The target is a mannose/fructose/sorbose-specific phosphotransferase system IIA component from Bacillota.

Target sequence: MINILITTHGELAKGIVNSAKMIIGKFENVEYLVFDETMGISIYEEKLAQILMNVDEERQWLIFTDILGGTPFNTVSKFSFNNDNIAVFYGINLPLLMEAILTKEGKKVQEMAQSLIKTLPDTAGLSTI

Starting minibinder sequence: MSEREREREERRREKKRFFLDIAVEAAARADDPERAENYREDAREVAAMLGISDAEVEAMLEAERREAAADGGSGGRRRFWRR

The two are predicted to dock like this:
Amino acid sequence: MINILITTHGELAKGIVNSAKMIIGKFENVEYLVFDETMGISIYEEKLAQILMNVDEERQWLIFTDILGGTPFNTVSKFSFNNDNIAVFYGINLPLLMEAILTKEGKKVQEMAQSLIKTLPDTAGLSTI
Amino acid sequence: MSEREREREERRREKKRFFLDIAVEAAARADDPERAENYREDAREVAAMLGISDAEVEAMLEAERREAAADGGSGGRRRFWRR
């Protein structure tokens, strides 16, 4: 079973989940964690640890972050270094999130991550006409 | 060690190396000294997992600082876009 965590600077994480609900309806096993200006890294890490508690082959996590090298990315990456049941993306966008939600069933998280990489170029672009 | 275990260990090593490069870049380019030090500590922590010495990390930081100077000083604020 794949759980999805969206974690970002500010309210982006909450907003993008709400946008996904508007478009594709109800879904399960999707959580968000906002890193806000008043939160120290220690408190953020504690909250993240509580969310990722009991991760294993049956409870896998696909984690989306906003920017490469930001606090969300750096902190979640540390949880993934020795754990193949966690996959981490940076540069979340709404089409990518919705694809993940709609196609996660029956997959392992590393398989899901490889599938999403193939979709990624189609999730944003310059309109040429 | 099975071939699947070797592949997993290689992927884990690649994740750590990718993170190390990002942390070094962030440490070298951060405007805030406290933030720069946090990134440097992150770099040293993951480097230790890779068997990379503190001296090697400092050399990586120094090289990245030179790159930042060539890009117009602290103007490397585009660290979020791949170089």
């Amino acid at each position: 079973m794949i759980n999805i965590l969206i974690t970002t600077h500010g309210e982006l994480a909450k907003g993008i989940v709400n946008s996904a609900k508007m478009i594709i309806g109800k879904f399960e096993n999707v959580e968000y964690l906002v890193f806000d200006e008043t939160m120290g890294i220690s408190i953020y890490e504690e909250k993240l640890a509580q969310i990722l508690m009991n991760v294993d082959e049956e409870r896998q996590w696909l984690i989306f972050t906003d920017i490469l090298g930001g606090t969300p990315f750096n902190t979640v990456s540390k949880f993934s270094f020795n754990n193949d049941n966690i996959a981490v993306f940076y540069g979340i966008n709404l089409p990518l999130l919705m694809e993940a939600i709609l196609t996660k069933e029956g997959k392992k998280v590393q398989e899901m991550a490889q599938s999403l990489i193939k979709t990624l170029p189609d999730t944003a672009g310059l309109s040429t006409i | 060690m099975s071939e699947r275990e070797r592949e997993r260990e290689e992927r884990r090593r690649e994740k750590k190396r990718f993170f190390l490069d990002i942390a070094v870049e962030a440490a070298a380019r951060a405007d805030d000294p406290e933030r720069a030090e946090n990134y440097r500590e992150d770099a040293r922590e993951v480097a230790a997992m890779l068997g990379i010495s503190d001296a090697e990390v400092e050399a990586m930081l120094e090289a990245e600082r030179r790159e930042a100077a060539a890009d117009g000083g602290s103007g490397g604020r585009r660290r979020f876009w791949r170089r």

All structures and binding outcomes described here are computer predictions, not measurements.

## Mutant 1: F80P

F80P left predicted affinity essentially unchanged. Phe80, in the binder's C-terminal tail, had rested against target Ile67. Proline made no lasting contact, but the neighbouring binder Trp81 moved onto Ile67, perhaps compensating for the lost ring. The starting design remained the baseline.

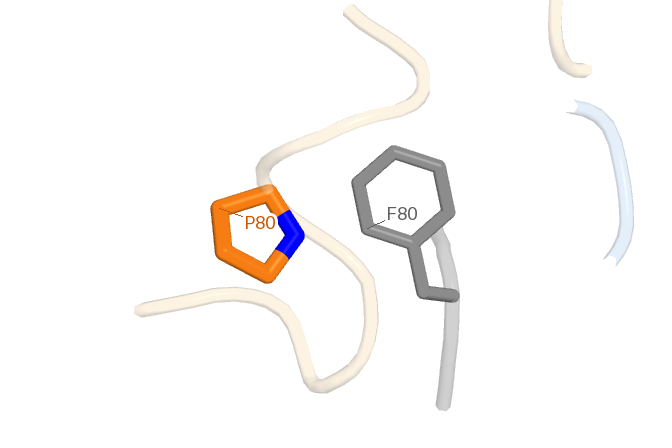
F80P, with the old binder overlaid on the new pose, the old side chain gray and the new one orange; target residues, blue in the close-ups, are too distant to appear here. Here and below, any dashes link polar atoms that lie close in one sampled model; the text follows the consensus of the predictions, so the two can differ.

## Mutant 2: R12H + R83L

R12H + R83L outperformed the baseline in silico and replaced it. In the binder's first helix, Arg12 had formed a salt bridge with target Asp84 and a hydrogen bond to the backbone of target Asn82. Histidine hydrogen-bonded to Asp84 instead and lay against target Phe81 and Asn82, a role suited to a flat, polar ring. In the tail, Leu83 reached target His9, whereas arginine had found no stable partner. Binder Lys15 also gained a hydrogen bond to the backbone of target Asn83. Either mutation could have supplied the benefit.

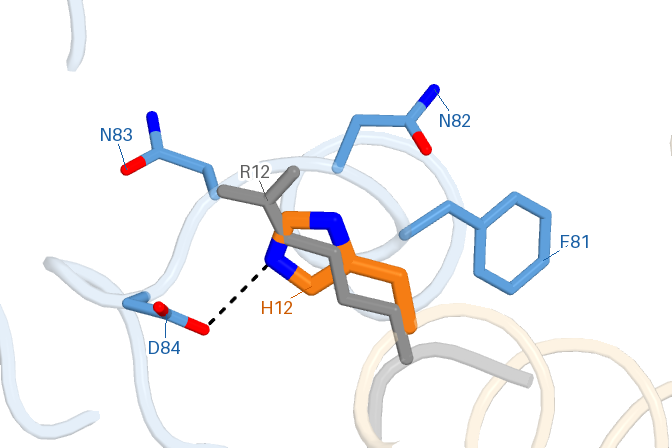
R12H beside target Phe81, Asn82, Asn83 and Asp84.

## Mutant 3: R79F

R79F was predicted to bind about as well as the baseline and was not kept. Neither arginine nor phenylalanine engaged the target steadily from this tail position. Binder Trp81 lost its contact with target Ile67 at no apparent cost, suggesting that the contact mattered little.

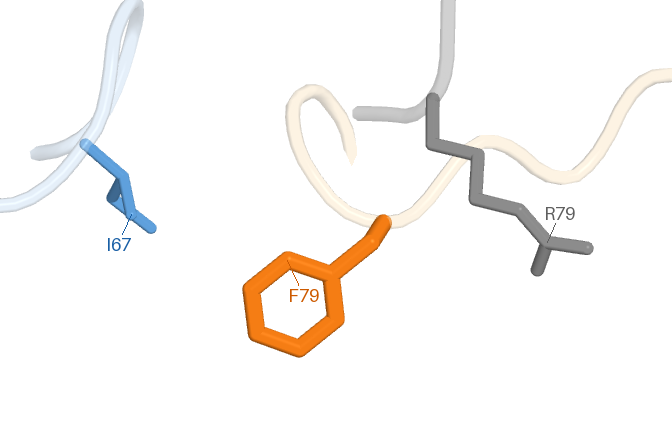
R79F near target Ile67, with the old binder overlaid on the new pose.

## Mutant 4: K16R + R35F

With K16R + R35F, predicted affinity fell, and the baseline stood. Lys16, in the binder's first helix, had lain against target Phe81 while hydrogen-bonding to target Asn82. Arginine preserved only the hydrogen bond, and binder His12 also left Phe81. In the second helix, the new phenylalanine made contacts that arginine had not, with target Phe35, Ile41 and Thr71. Poorer coverage of Phe81 may have outweighed these additions, although neither mutation was tested alone.

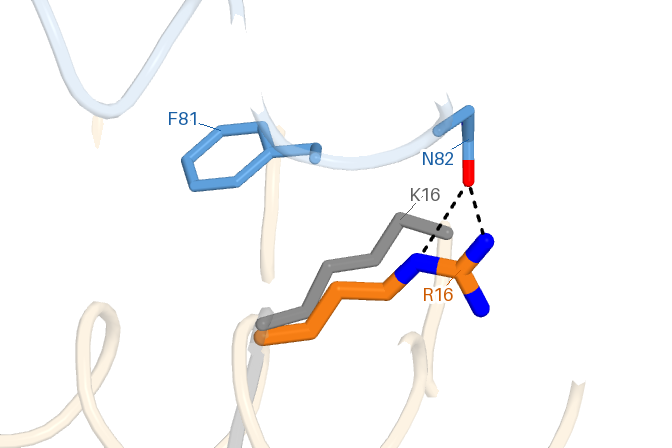
K16R beside target Phe81 and Asn82.

## Mutant 5: K15E + E45N

K15E + E45N was predicted to bind far worse and was discarded. No reliable bound arrangement emerged. Binder Lys15 had hydrogen-bonded to the backbone of target Ser80 and Asn83, while Glu45, in the second helix, had only grazed target Lys78. Glutamate cannot donate hydrogen bonds to backbone carbonyls and could be repelled by nearby target Asp84. K15E was therefore the likelier cause, though the loss of Glu45's charge may have contributed.

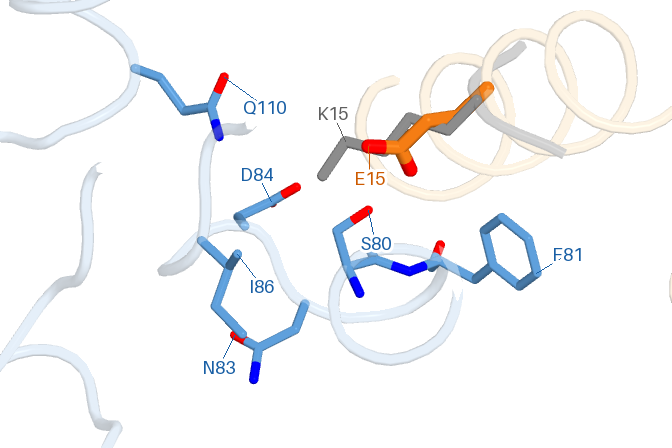
K15E, overlaid on the earlier design's pose, with target Ser80, Phe81, Asn83, Asp84, Ile86 and Gln110.

## Mutant 6: F19N + L83P

F19N + L83P underperformed severely in silico, leaving the baseline in place. The placement of this mutant on the target was also uncertain. Phe19, in the binder's first helix, had fitted against Asn74, Ser77 and Phe81 along a target helix, and a small, polar asparagine probably could not cover that surface. Proline also replaced the tail leucine that had touched target His9, so the effects could not be separated.

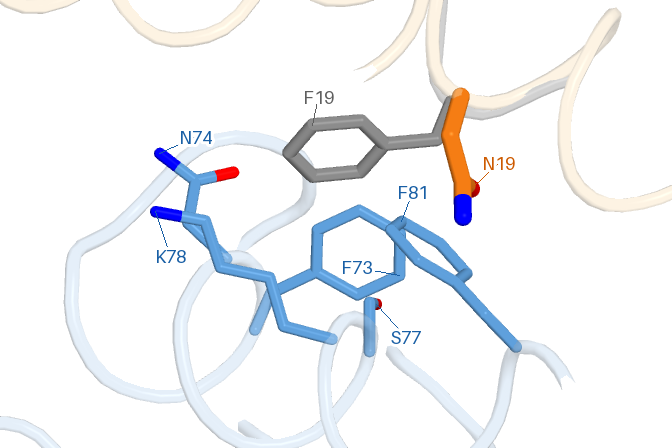
F19N, overlaid on the earlier design's pose, with target Phe73, Asn74, Ser77, Lys78 and Phe81.

## Mutant 7: F19I + W81V

Predicted affinity dropped sharply with F19I + W81V, and neither mutation was retained. Binder Ile19 still touched target Ser77 and Phe81, but met Phe73 in place of Asn74. In the tail, valine contacted target Leu68, where tryptophan had contacted Ile67. Because the Ile67 contact had seemed dispensable in mutant 3, suspicion fell on position 19. A branched aliphatic side chain may be a poor substitute for a broad aromatic face, even though both are hydrophobic.

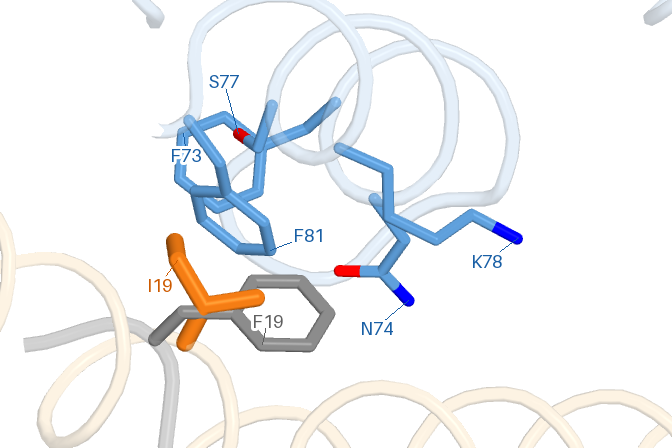
F19I among target Phe73, Asn74, Ser77, Lys78 and Phe81.

## Mutant 8: A23Q

A23Q raised predicted affinity and became the baseline. Ala23, one helical turn beyond binder Phe19, had made no persistent contact. Glutamine was long enough to hydrogen-bond to target Asn74, a natural pairing because each amide can both donate and accept. Phe19 also extended its packing to target Lys78, and the backbone of binder Leu83 bonded to that of target Thr71. The gain belonged to this single mutation, and the new amide pairing was its most direct explanation.

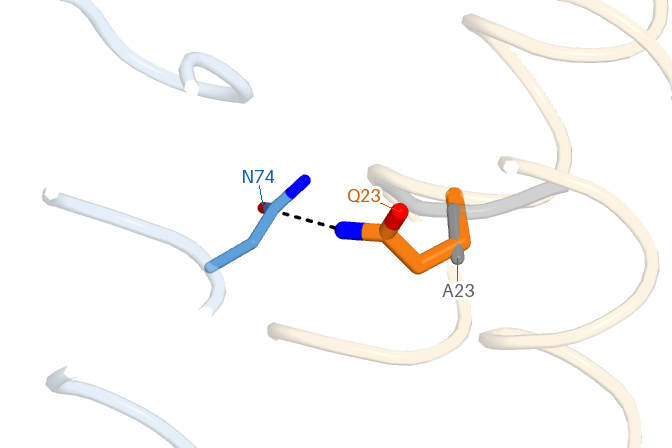
A23Q beside target Asn74.

## Mutant 9: H12N + Y39Q + D42E

H12N + Y39Q + D42E performed on a par with the baseline in silico and was set aside. Binder Asn12 stayed against target Phe81 and Asn82 but lacked histidine's hydrogen bond to Asp84. In the second helix, glutamine lost Tyr39's faint contacts with target Gly69 and Asn74, while Glu42 preserved aspartate's salt bridge with target Lys78. These positions appeared to tolerate some polar variation.

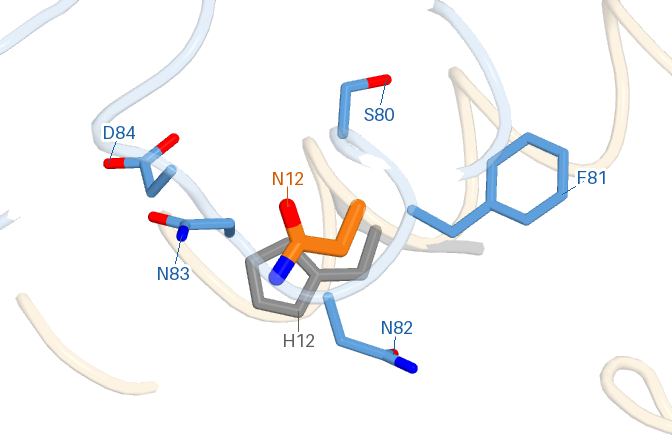
H12N with target Ser80, Phe81, Asn82, Asn83 and Asp84.

## Mutant 10: R11F + L83I

R11F + L83I made no appreciable difference to predicted binding, so the baseline held. Arg11, in the binder's first helix, had paired with target Asp84, whereas phenylalanine merely brushed target Gln110. Binder Arg8 took over the salt bridge, possibly offsetting the loss. In the tail, isoleucine gave up leucine's packing against target His9 and its backbone bond to Thr71, keeping only glancing contacts.

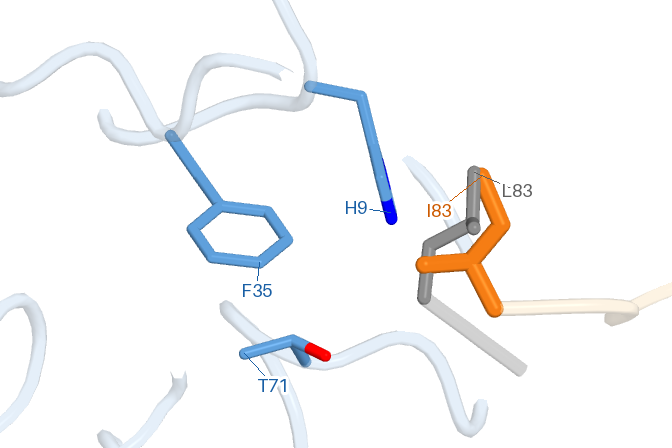
L83I near target His9, Phe35 and Thr71.

## Mutant 11: R11A

Predicted affinity held steady with R11A, which was not adopted. Alanine removed binder Arg11's salt bridge with target Asp84, and binder Arg8 again stepped in. This single mutation showed that Arg11 was dispensable in the model, probably because another arginine could reach the same carboxylate.

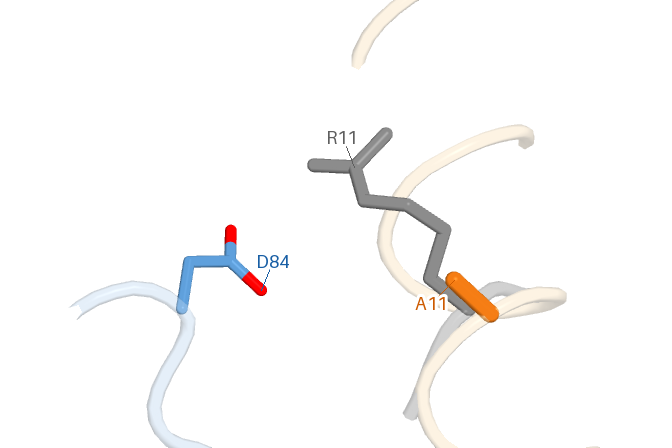
R11A near target Asp84.

## Mutant 12: Q23K

Q23K was predicted to bind much worse than the baseline, and Gln23 was retained. Binder lysine hydrogen-bonded to target Asn74 just as glutamine had, so the contacts did not explain the fall. One possibility was the cost of drawing a charged group out of water with no acidic partner to receive it.

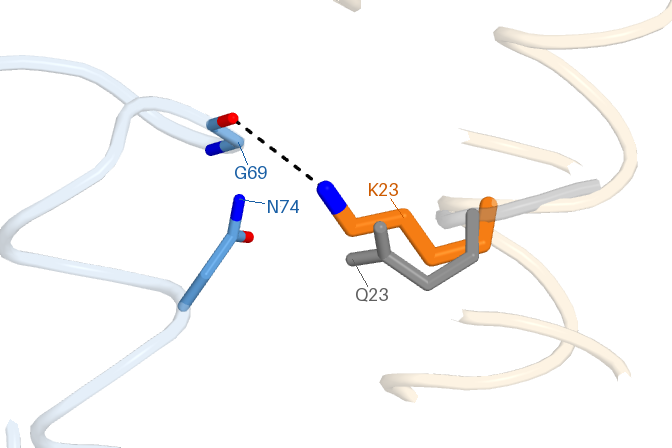
Q23K with target Gly69 and Asn74.

## Mutant 13: I22N

I22N underperformed in silico and was dropped. Ile22, in the binder's first helix, had leaned on target Leu68. Asparagine still touched that leucine, but its amide was probably a poor match for a hydrocarbon surface. Hydrogen bonds from binder Lys15 and Leu83 to the backbone of target Asn83 and Thr71, respectively, also disappeared.

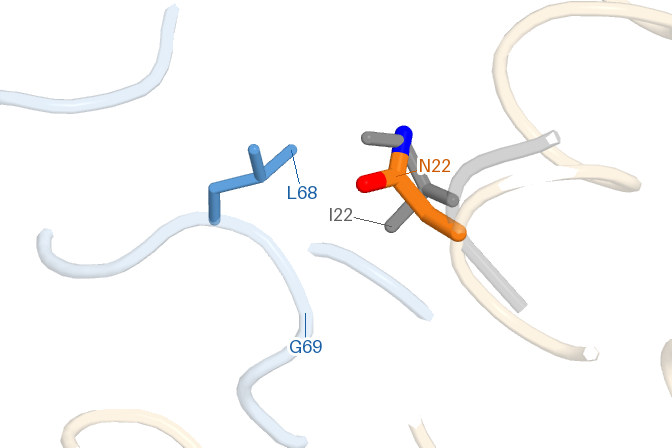
I22N beside target Leu68 and Gly69.

## Mutant 14: H12R + L83N

H12R + L83N roughly matched the baseline in predicted affinity and did not replace it. Binder Arg12 recovered its original salt bridge with target Asp84 and its bond to the Asn82 backbone, giving up histidine's contact with Phe81. In the tail, asparagine traded leucine's contacts with target His9 and Thr71 for a backbone hydrogen bond to His9. Neither His12 nor Leu83 seemed uniquely required.

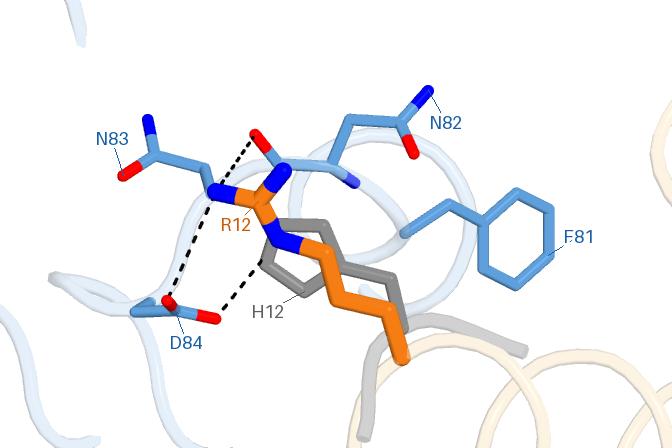
H12R beside target Phe81, Asn82, Asn83 and Asp84.

## Mutant 15: A26G + D42N + L83M

A26G + D42N + L83M was predicted to bind better, and all three mutations entered the baseline. Position 26, in the binder's first helix, made no sustained contact as either alanine or glycine. In the second helix, Asn42 replaced aspartate's salt bridge to target Lys78 with a hydrogen bond. Met83 left target His9 and Thr71 and only skimmed Gly69 and Gly70. These sparser contacts offered no clear reason for the gain, and no single mutation could be credited.

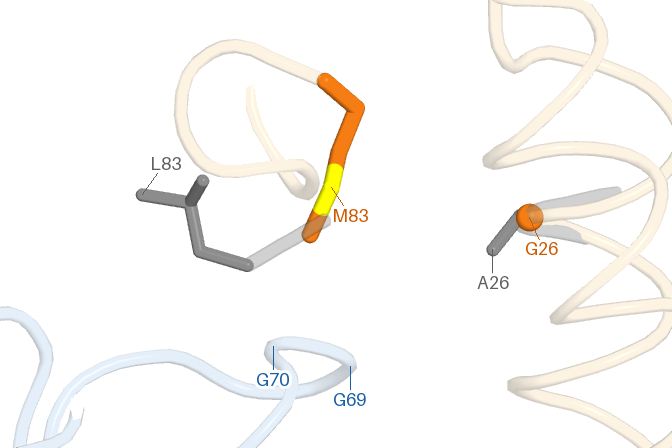
L83M and A26G with target Gly69 and Gly70, the old binder overlaid on the new pose.

## Mutant 16: D31K + D71E

D31K + D71E had no evident effect on predicted affinity and was not carried forward. Position 31 lay in a binder loop and position 71 in the third helix. Neither held a contact with the target before or after mutation, which probably explained why even a charge reversal was tolerated.

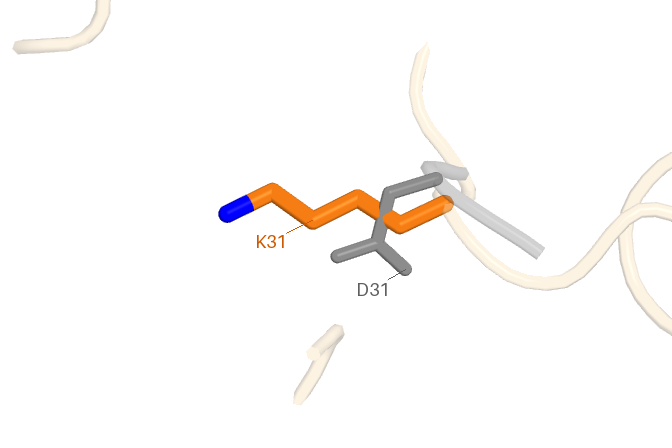
D31K, with no target residue close enough to be drawn.

## Mutant 17: H12V + E45W + W81D

Predicted affinity fell steeply with H12V + E45W + W81D, and the baseline was kept. Binder Val12 could not reproduce histidine's hydrogen bond to target Asp84 and only grazed Phe81 and Asn82. Trp45 lay against target Lys78 and Phe81 but sacrificed glutamate's salt bridge with Lys78. Tail position 81 had no stable contact in either form. Binder Lys15 also lost its hold on target Ser80. The combined loss of polar interactions was a plausible cause, though no mutation was isolated.

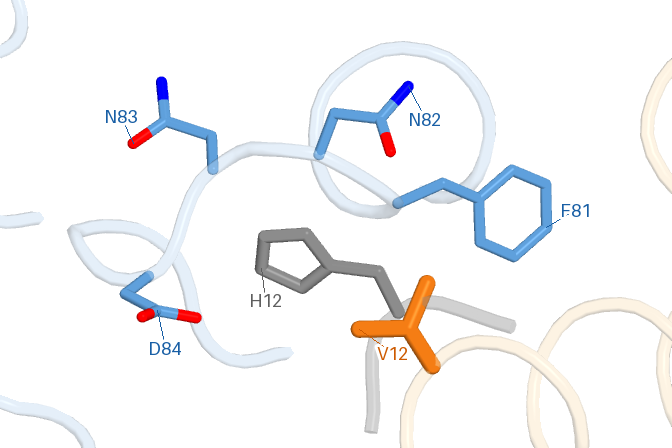
H12V near target Phe81, Asn82, Asn83 and Asp84.

## What the predictions favor

Mutant 15 was the best design overall, differing from the start by R12H + A23Q + A26G + D42N + R83M. It was predicted to bind far better than the starting design, with a confidently modelled interface.

Final minibinder sequence: MSEREREREERHREKKRFFLDIQVEGAARADDPERAENYRENAREVAAMLGISDAEVEAMLEAERREAAADGGSGGRRRFWRM

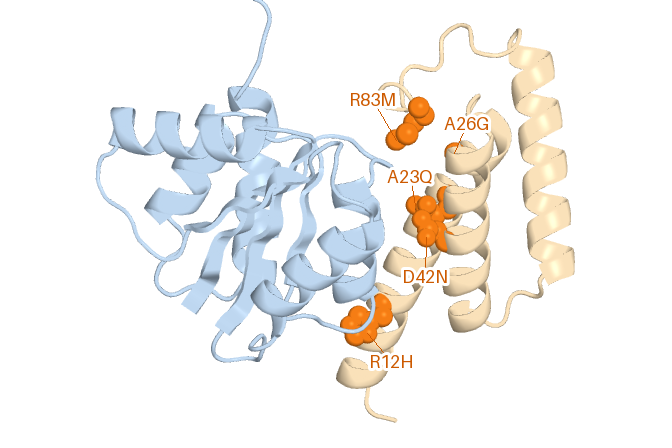
The final complex, with the target pale blue, the binder pale orange and side chains that differ from the start shown as orange spheres.

The predictions favored a hydrophobic centre on the binder's first helix. Phe19 supplied an aromatic ring against the target helix from Phe73 to Phe81, and Ile22 supplied a nonpolar partner for target Leu68. Binder Phe18 covered target Leu68 and Tyr90, while binder Val46 and Met49 flanked target Phe81, although these three were never varied.

Around this centre, the clearest preference was for neutral Gln23 opposite target Asn74. The favored design also kept Lys15 against the backbone of target Ser80, Lys16 against target Phe81 and Asn82, and Asn42 and Glu45 facing target Lys78. Near target Asp84, binder position 12 accepted histidine, asparagine or arginine, and Arg11 was replaceable. The tail tolerated varied side chains.

The single mutations argued most directly against lysine at binder position 23 and asparagine at 22. Combined mutations also cautioned against removing the ring at 19, reversing the charge at 15, or replacing the polar residues at 12 and 45 with hydrophobic ones.